Nanobody replacements against a DUF7684 domain-containing protein

The target is a DUF7684 domain-containing protein from Pseudomonadota.

Target sequence: MKKIVLLSNKKYSAESEDFLLSLINQGCELICFVGLDCESWEEAMDELAIGDGSNPKYITTTSHPAESLDEVINMAKHMKTGGSNNINVIEV

Starting nanobody, numbered sequentially along the chain: QVQLQESGGGLVQAGGSLRLSCAASGTIDGFRLMGWYRQAPGKERELVAGIYRSGRPLYADSVKGRFTISRDNAKNTVYLQMNSLKPEDTAVYYCAVFQRRGRYRSSFKIYWGQGTQVTVSS

Predicted structure:
Amino acid sequence: MKKIVLLSNKKYSAESEDFLLSLINQGCELICFVGLDCESWEEAMDELAIGDGSNPKYITTTSHPAESLDEVINMAKHMKTGGSNNINVIEV
Amino acid sequence: QVQLQESGGGLVQAGGSLRLSCAASGTIDGFRLMGWYRQAPGKERELVAGIYRSGRPLYADSVKGRFTISRDNAKNTVYLQMNSLKPEDTAVYYCAVFQRRGRYRSSFKIYWGQGTQVTVSS
Repeated sequence: MKKIVLLSNKKYSAESEDFLLSLINQGCELICFVGLDCESWEEAMDELAIGDGSNPKYITTTSHPAESLDEVINMAKHMKTGGSNNINVIEV
Repeated sequence: QVQLQESGGGLVQAGGSLRLSCAASGTIDGFRLMGWYRQAPGKERELVAGIYRSGRPLYADSVKGRFTISRDNAKNTVYLQMNSLKPEDTAVYYCAVFQRRGRYRSSFKIYWGQGTQVTVSS
């Protein structure tokens, strides 16, 4: 999954860390967070992508506290990635 | 452009303490991780301690409980308090700043300090 729009219905917590790591390991290049606490979700993803700095993953992250899911999906369609342009919408 | 000024290294006896500081000049608004790495002769550079923008610290297992990282936001300075030093802590210590660059936040620029020698004698 290269492009992800993640709709959050809950606050970010450390219990979601393994889920975000799985997205990184699947080759995420773009992830756009929308919904509840989306800025905290983005911050957590940024920290996981950089890790200890020895092998940072280059992932574009955005958060959209004032935009609709459809607006964010449309924005993601126009952002460039290195591979497939398929957008994967995930709700958590 | 970020410039890093390190200080605080030196020679110390085993069991002693040193405090490293790294002052960043220029704009670091996009930083995501700031901290120290070390390299002993013939070894690869390794993380010692870092602090994320959130304030959350991270430490190598070998230094947990002995080293403490902290940050002074007003001075754009990060500190490494190194206690209970051991001869195996001997290395060149490099400050690093990982700054997010680019319109889409998809890249990091890594700025490295010049390095400061820490030598722990037995």

All structures and binding effects here are computed rather than measured, and may be mistaken.

1. With the starting nanobody as the template, what do L33Y in CDR1 and R100K in CDR3 do? Result: The mutant is a better predicted binder and becomes the template. Y33 keeps leucine's packing on target I50 and also reaches target D52, hydrogen bonding to its backbone. K100 retains the salt bridge to target D46, adds one to E42, and trades a hydrogen bond with the I59 backbone for bonds to the backbone and side chain of T61. Both replacements add polar contacts, so either could be responsible.

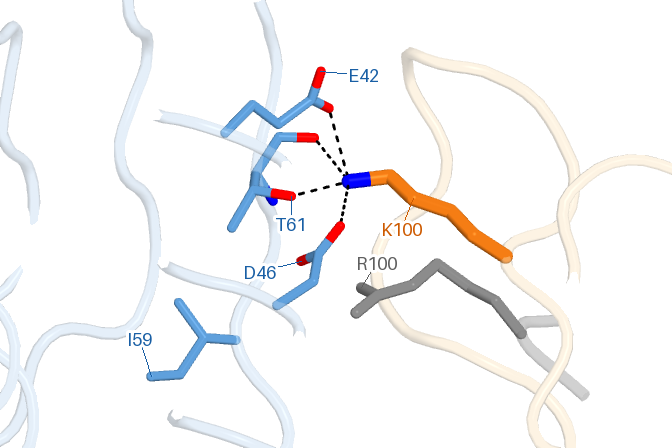
R100K is shown with target E42, D46, I59 and T61, with the old side chain in gray, the new one in orange and target residues in blue. In every panel, a dashed line is a polar contact in that particular model; the text counts only contacts that most of the models share.

2. How does the CDR3 pair S106W and S107Y compare with the template? Result: It performs about the same in silico, and the template stays. W106 adds target D46 to serine's contact with T60, while Y107 lies against target Y58 where serine only grazed T60. The added aromatic bulk appears to fit without bringing a net benefit.

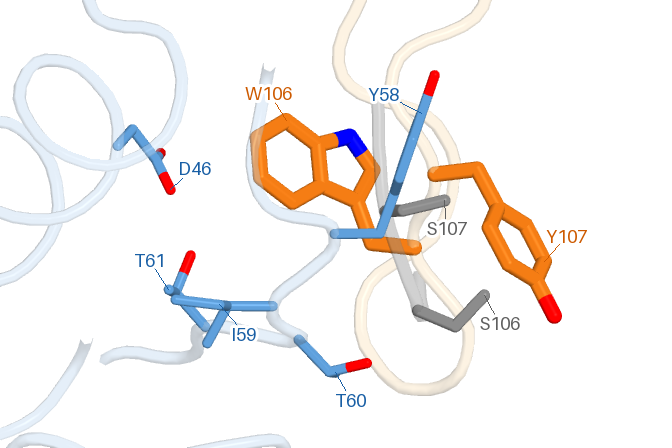
S106W and S107Y are shown with target D46, Y58, I59, T60 and T61.

3. What follows from Q99A and Y104R, both in CDR3? Result: The pair is computed to be favorable and is carried forward. Position 99 makes no lasting target contact with either side chain. Y104 rested on target T62, H64 and M75, whereas R104 forms a salt bridge with target E67. Elsewhere, binder I110 gains packing on target Y58, and binder R56 loses its salt bridge to target E47. A positive charge plausibly suits this acidic target, although an indirect effect of A99 cannot be excluded.

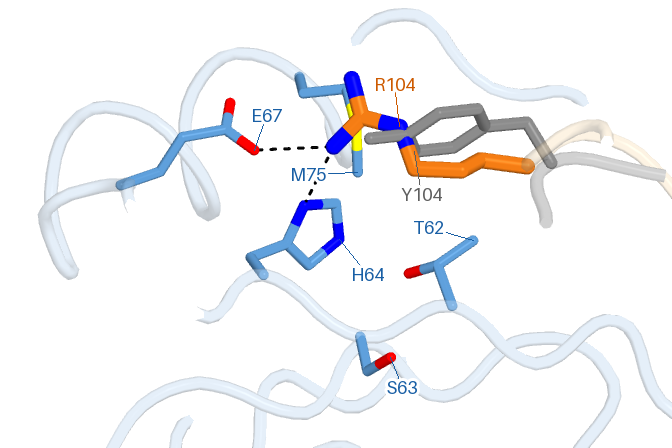
Y104R is shown with target T62, S63, H64, E67 and M75.

4. How does the nanobody fare with R53S and P57I in CDR2? Result: Predicted binding is essentially unchanged, so neither replacement is kept. The salt bridge from R53 to target E43 gives way to hydrogen bonds from serine to E43 and E47 on the same helix. Neither proline nor isoleucine at 57 steadily touches the target. A neutral hydrogen-bond donor seems able to stand in for the charge at 53.

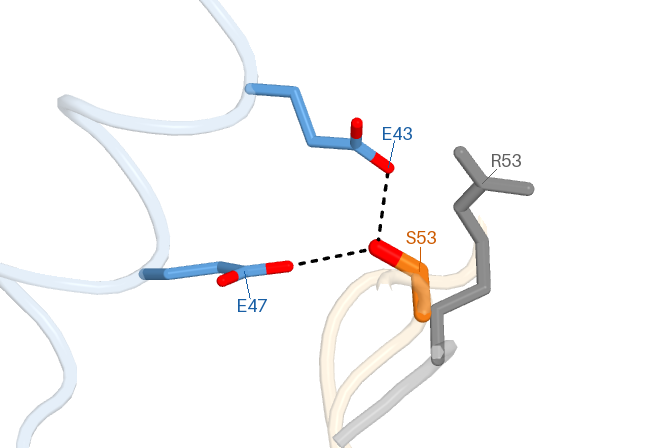
R53S is shown with target E43 and E47.

5. What is the effect of S106G alone, in CDR3? Result: The mutant is computed to be roughly neutral, and the template is retained. Serine only brushes target T60 and T61, and glycine stays similarly peripheral. Since the tryptophan-containing mutant 2 is also neutral, side-chain size at 106 probably matters little.

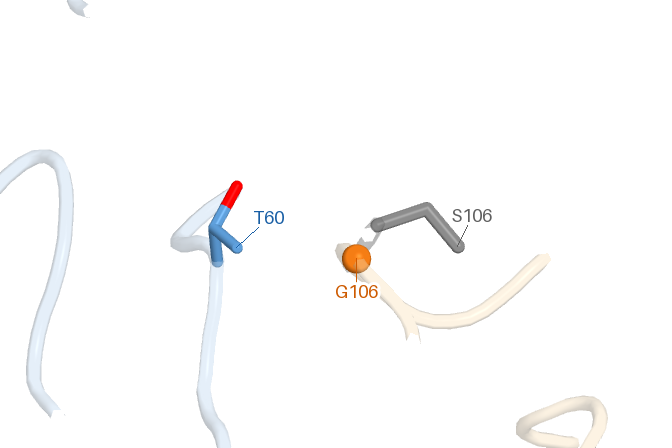
S106G is shown with target T60.

6. What about S107P, at the next position in CDR3? Result: This mutant outperforms the template in silico and replaces it. In this template serine packs against target Y58 and I59, and proline extends that contact to T60, where the target's loop runs into a strand. Binder R105 also gains contact with target M75. Proline offers a compact nonpolar ring and restricts the backbone, which may hold CDR3 in a shape that fits this stretch.

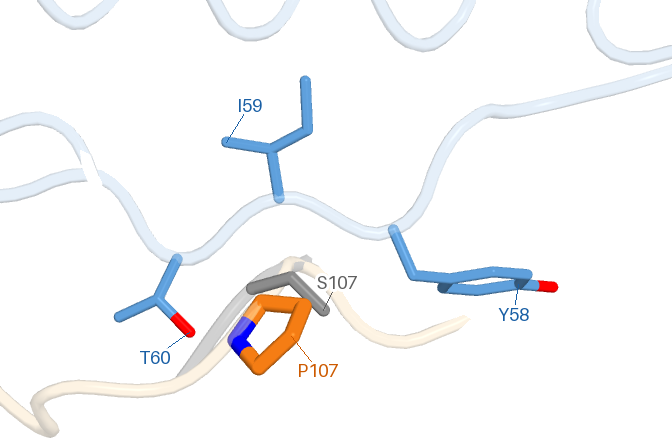
S107P is shown with target Y58, I59 and T60.

7. Do R32K in CDR1 and F108Y in CDR3 change the prediction? Result: They give a poorer predicted binder and are dropped. K32 keeps the salt bridge to target D46 and forms another with E43. Y108 preserves phenylalanine's packing on target I50, P56 and Y58 and adds hydrogen bonds to the backbone of A49 and K57. These contacts do not explain the decline. Burying a hydroxyl may cost more than its bonds return, but the lysine could equally be at fault.

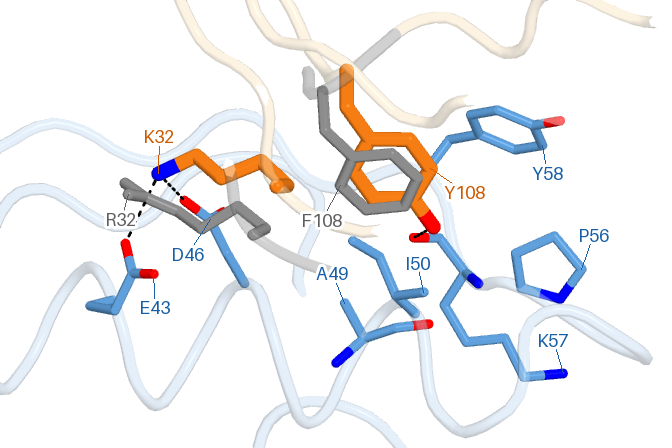
F108Y and R32K are shown with target E43, D46, A49, I50, P56, K57 and Y58.

8. What happens when Y52N in CDR2 is combined with K100R in CDR3? Result: The mutant underperforms by a wide margin in silico and is discarded. No reliable binding arrangement emerges, so its contacts cannot be described. In the template, binder Y52 leans on target E47 and hydrogen bonds to the G51 backbone, while K100 engages target E42 and T61. The starting nanobody docks with arginine at 100, which casts suspicion on losing the tyrosine without proving it.

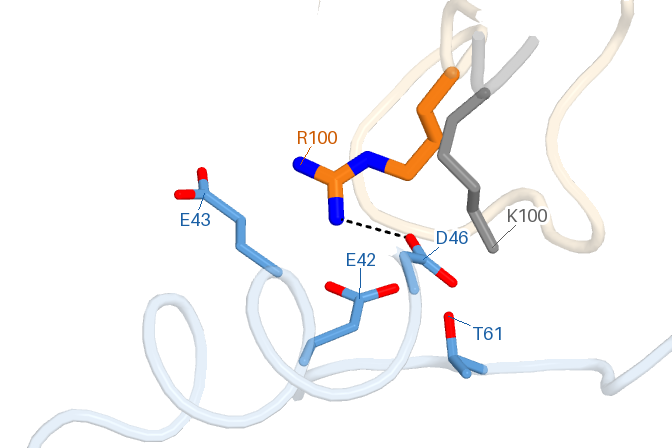
K100R is shown with target E42, E43, D46 and T61.

9. How does F108L in CDR3 perform by itself? Result: It is computed to be strongly unfavorable, and F108 stays. Phenylalanine spans target I50, P56 and Y58, but leucine reaches only I50. Neighboring binder P107 also loses its packing on target Y58, I59 and T60. A hydrophobic side chain alone is evidently insufficient, and the broad ring may be needed to seat this part of CDR3.

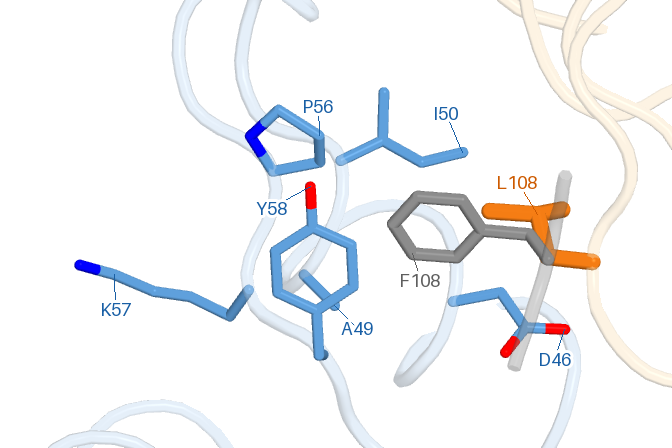
F108L is shown with target D46, A49, I50, P56, K57 and Y58.

10. What comes of G30I in CDR1 together with R53N in CDR2? Result: A better predicted binder emerges, and it becomes the template. Position 30 has no persistent target contact before or after. N53 hydrogen bonds to target E43, replacing arginine's packing and salt bridge there. The contacts offer no clear reason for the gain. Isoleucine might restrain CDR1, or the shorter side chain at 53 might be easier to fix in place.

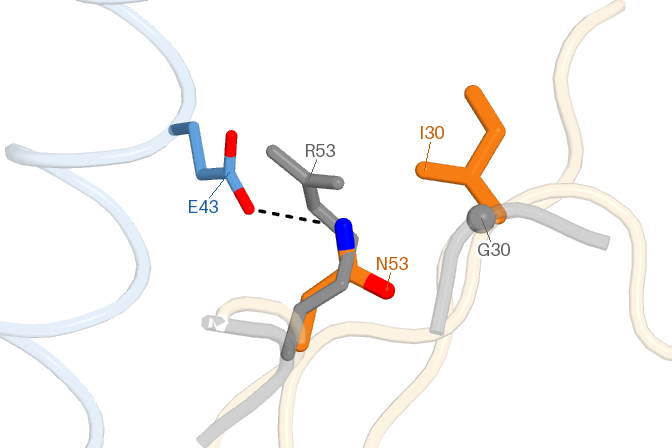
R53N and G30I are shown with target E43.

11. How do N53T in CDR2 and P107D in CDR3 fare? Result: The mutant is a much poorer predicted binder, so the template stands. T53 loses the hydrogen bond to target E43 and scarcely reaches the helix. D107 hydrogen bonds to target T60 but gives up proline's packing on Y58, I59 and T60. Binder F108 also loses target P56, and binder R105 loses target M75 and M79. Lost packing and a negative charge near an acidic surface are plausible causes, though the replacements are not separated.

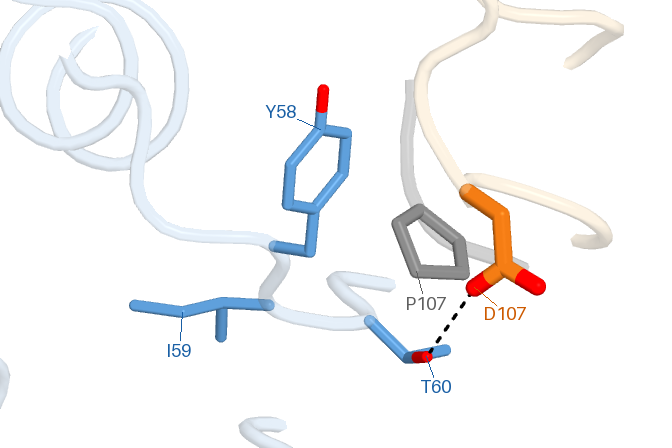
P107D is shown with target Y58, I59 and T60.

12. What is the outcome of R32N in CDR1 with L58N in CDR2? Result: The combination is computed to be highly unfavorable and is not kept. R32 lay against target E43 and D46 and formed a salt bridge with D46, whereas N32 touches only target I50. Binder N58 still contacts target D52, as leucine did. The missing salt bridge is the most visible loss, but greater polarity at 58 may contribute.

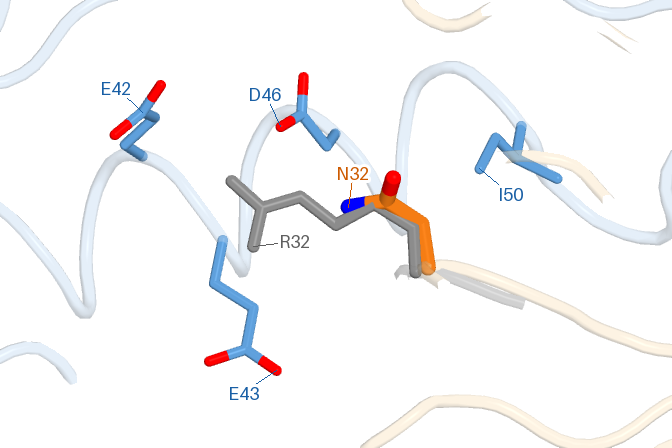
R32N is shown with target E42, E43, D46 and I50.

13. How does the single CDR3 replacement P107T compare? Result: It underperforms in silico, and proline remains. Threonine keeps contact with target I59 and T60 but loses Y58. Gains nearby, including a backbone hydrogen bond between binder S106 and target T61 and a salt bridge from binder R104 to target E67, do not compensate. This suggests that proline's fit or rigidity is worth more than those polar contacts.

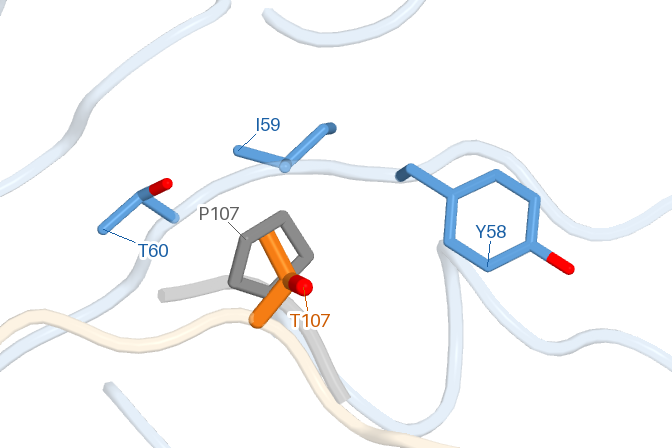
P107T is shown with target Y58, I59 and T60.

14. What do Y33F in CDR1 and L58Y in CDR2 do together? Result: They make a far poorer predicted binder and are set aside. F33 still packs on target I50 but loses contact with D52, including the backbone hydrogen bond. The new tyrosine at binder position 58 touches target D52, as leucine did. In the framework, binder Y37 shifts its hydrogen bond from the backbone of target D52 to that of G53. Either the missing hydroxyl at 33 or the added bulk at 58 could disturb the hold on this loop.

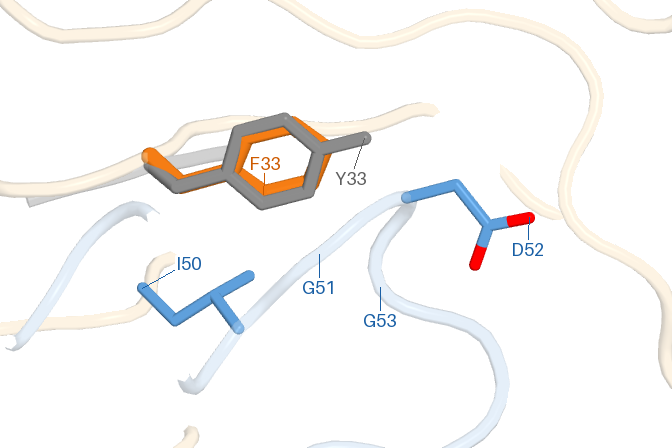
Y33F is shown with target I50, G51, D52 and G53.

15. What does the CDR3 replacement F108I do on its own? Result: The change is computed to be unfavorable, and the template is unchanged. Isoleucine packs on target D46 and I50 but misses P56 and Y58, and binder P107 again loses target Y58, I59 and T60. The resemblance to F108L supports the idea that a smaller aliphatic side chain cannot span the target's helix and adjoining loop.

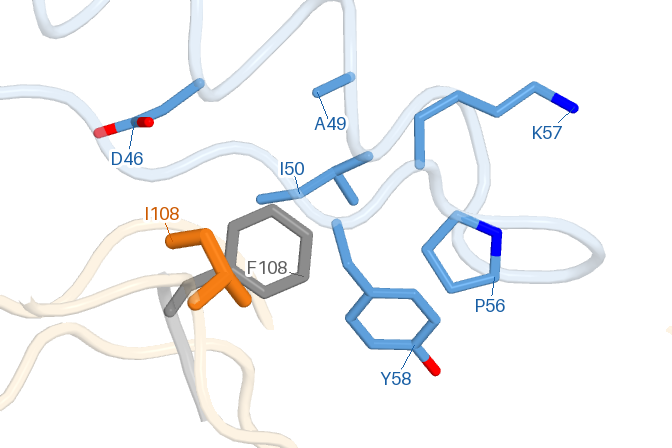
F108I is shown with target D46, A49, I50, P56, K57 and Y58.

16. How does CDR3 respond to S106G combined with P107F? Result: The mutant underperforms the template in silico and is not adopted. Position 106 remains at the fringe of the interface. F107 packs on target Y58 but loses I59 and T60, while binder R105 loses target M75 and M79. Because S106G alone is neutral in an earlier template, replacing proline is the likelier cause.

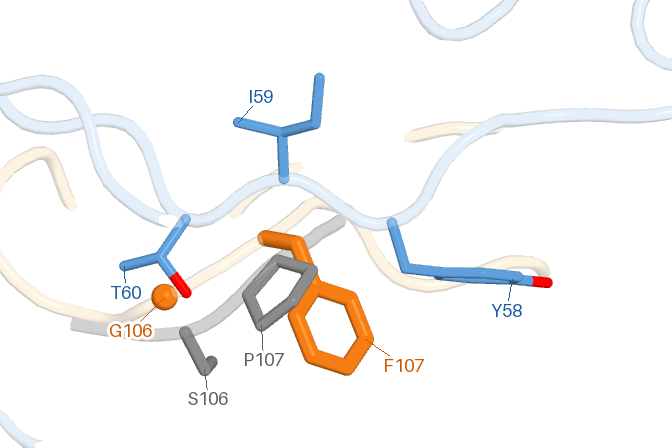
P107F and S106G are shown with target Y58, I59 and T60.

17. What is the effect of Y52F in CDR2 alongside F108Y in CDR3? Result: This is a much poorer predicted binder, and neither replacement is retained. F52 still rests on target E47 but has no hydroxyl to bond with the G51 backbone. Y108 keeps the packing on target I50, P56 and Y58, and adds contact with D46 and a hydrogen bond to the K57 backbone. The lost bond at 52 may matter, but F108Y also appears in the unfavorable mutant 7, so the cause remains uncertain.

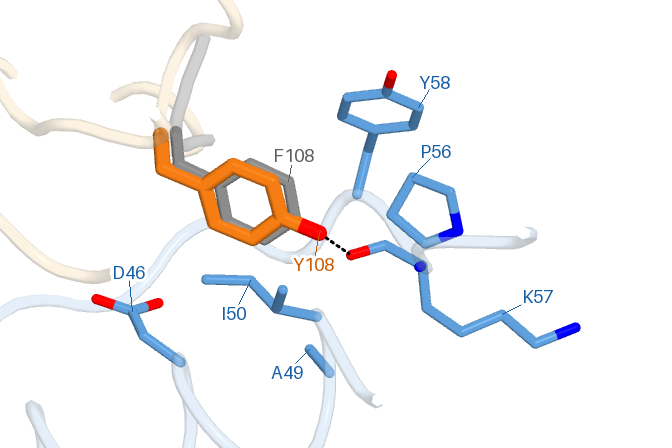
F108Y is shown with target D46, A49, I50, P56, K57 and Y58.

The best design overall is mutant 10, which carries G30I, L33Y, R53N, Q99A, R100K, Y104R and S107P. It is a far better predicted binder than the starting nanobody, and its interface is modelled with confidence.

Final sequence: QVQLQESGGGLVQAGGSLRLSCAASGTIDIFRYMGWYRQAPGKERELVAGIYNSGRPLYADSVKGRFTISRDNAKNTVYLQMNSLKPEDTAVYYCAVFAKRGRRRSPFKIYWGQGTQVTVSS

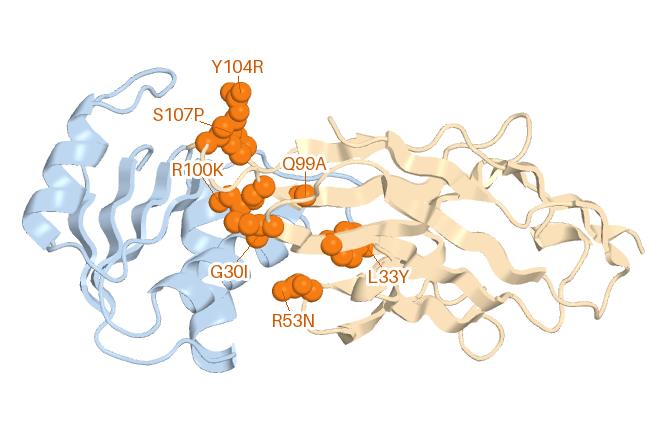
The final complex is shown with the target in pale blue, the binder in pale orange and the side chains that differ from the start as orange spheres.

The predictions favor a binder that packs closely around target I50, P56 and Y58. The firmest evidence, from single replacements, is for phenylalanine at binder position 108 and compact, rigid proline at 107. Binder F98 and I110 add packing on the same patch, and R105 rests on target T62, M75 and M79.

At the target's acidic helix, the favored design places positive side chains at binder positions 32 and 100, pairing with target D46 and E42, while a neutral donor at 53 suffices for target E43. At the target's G51 to G53 loop, it uses binder Y33, Y37 and Y52 to hydrogen bond to the backbone, with binder L58 against target D52. The preferences at 32, 33, 52, 53, 58 and 100 come from paired replacements and are less certain.

The predictions argue against leucine or isoleucine at 108 and against giving up proline at 107. More tentatively, they disfavor removing the hydroxyl at 33 or 52, losing the charge at 32, or adding a hydroxyl at 108. Position 106 appears tolerant, and extra contacts alone do not guarantee better predicted binding.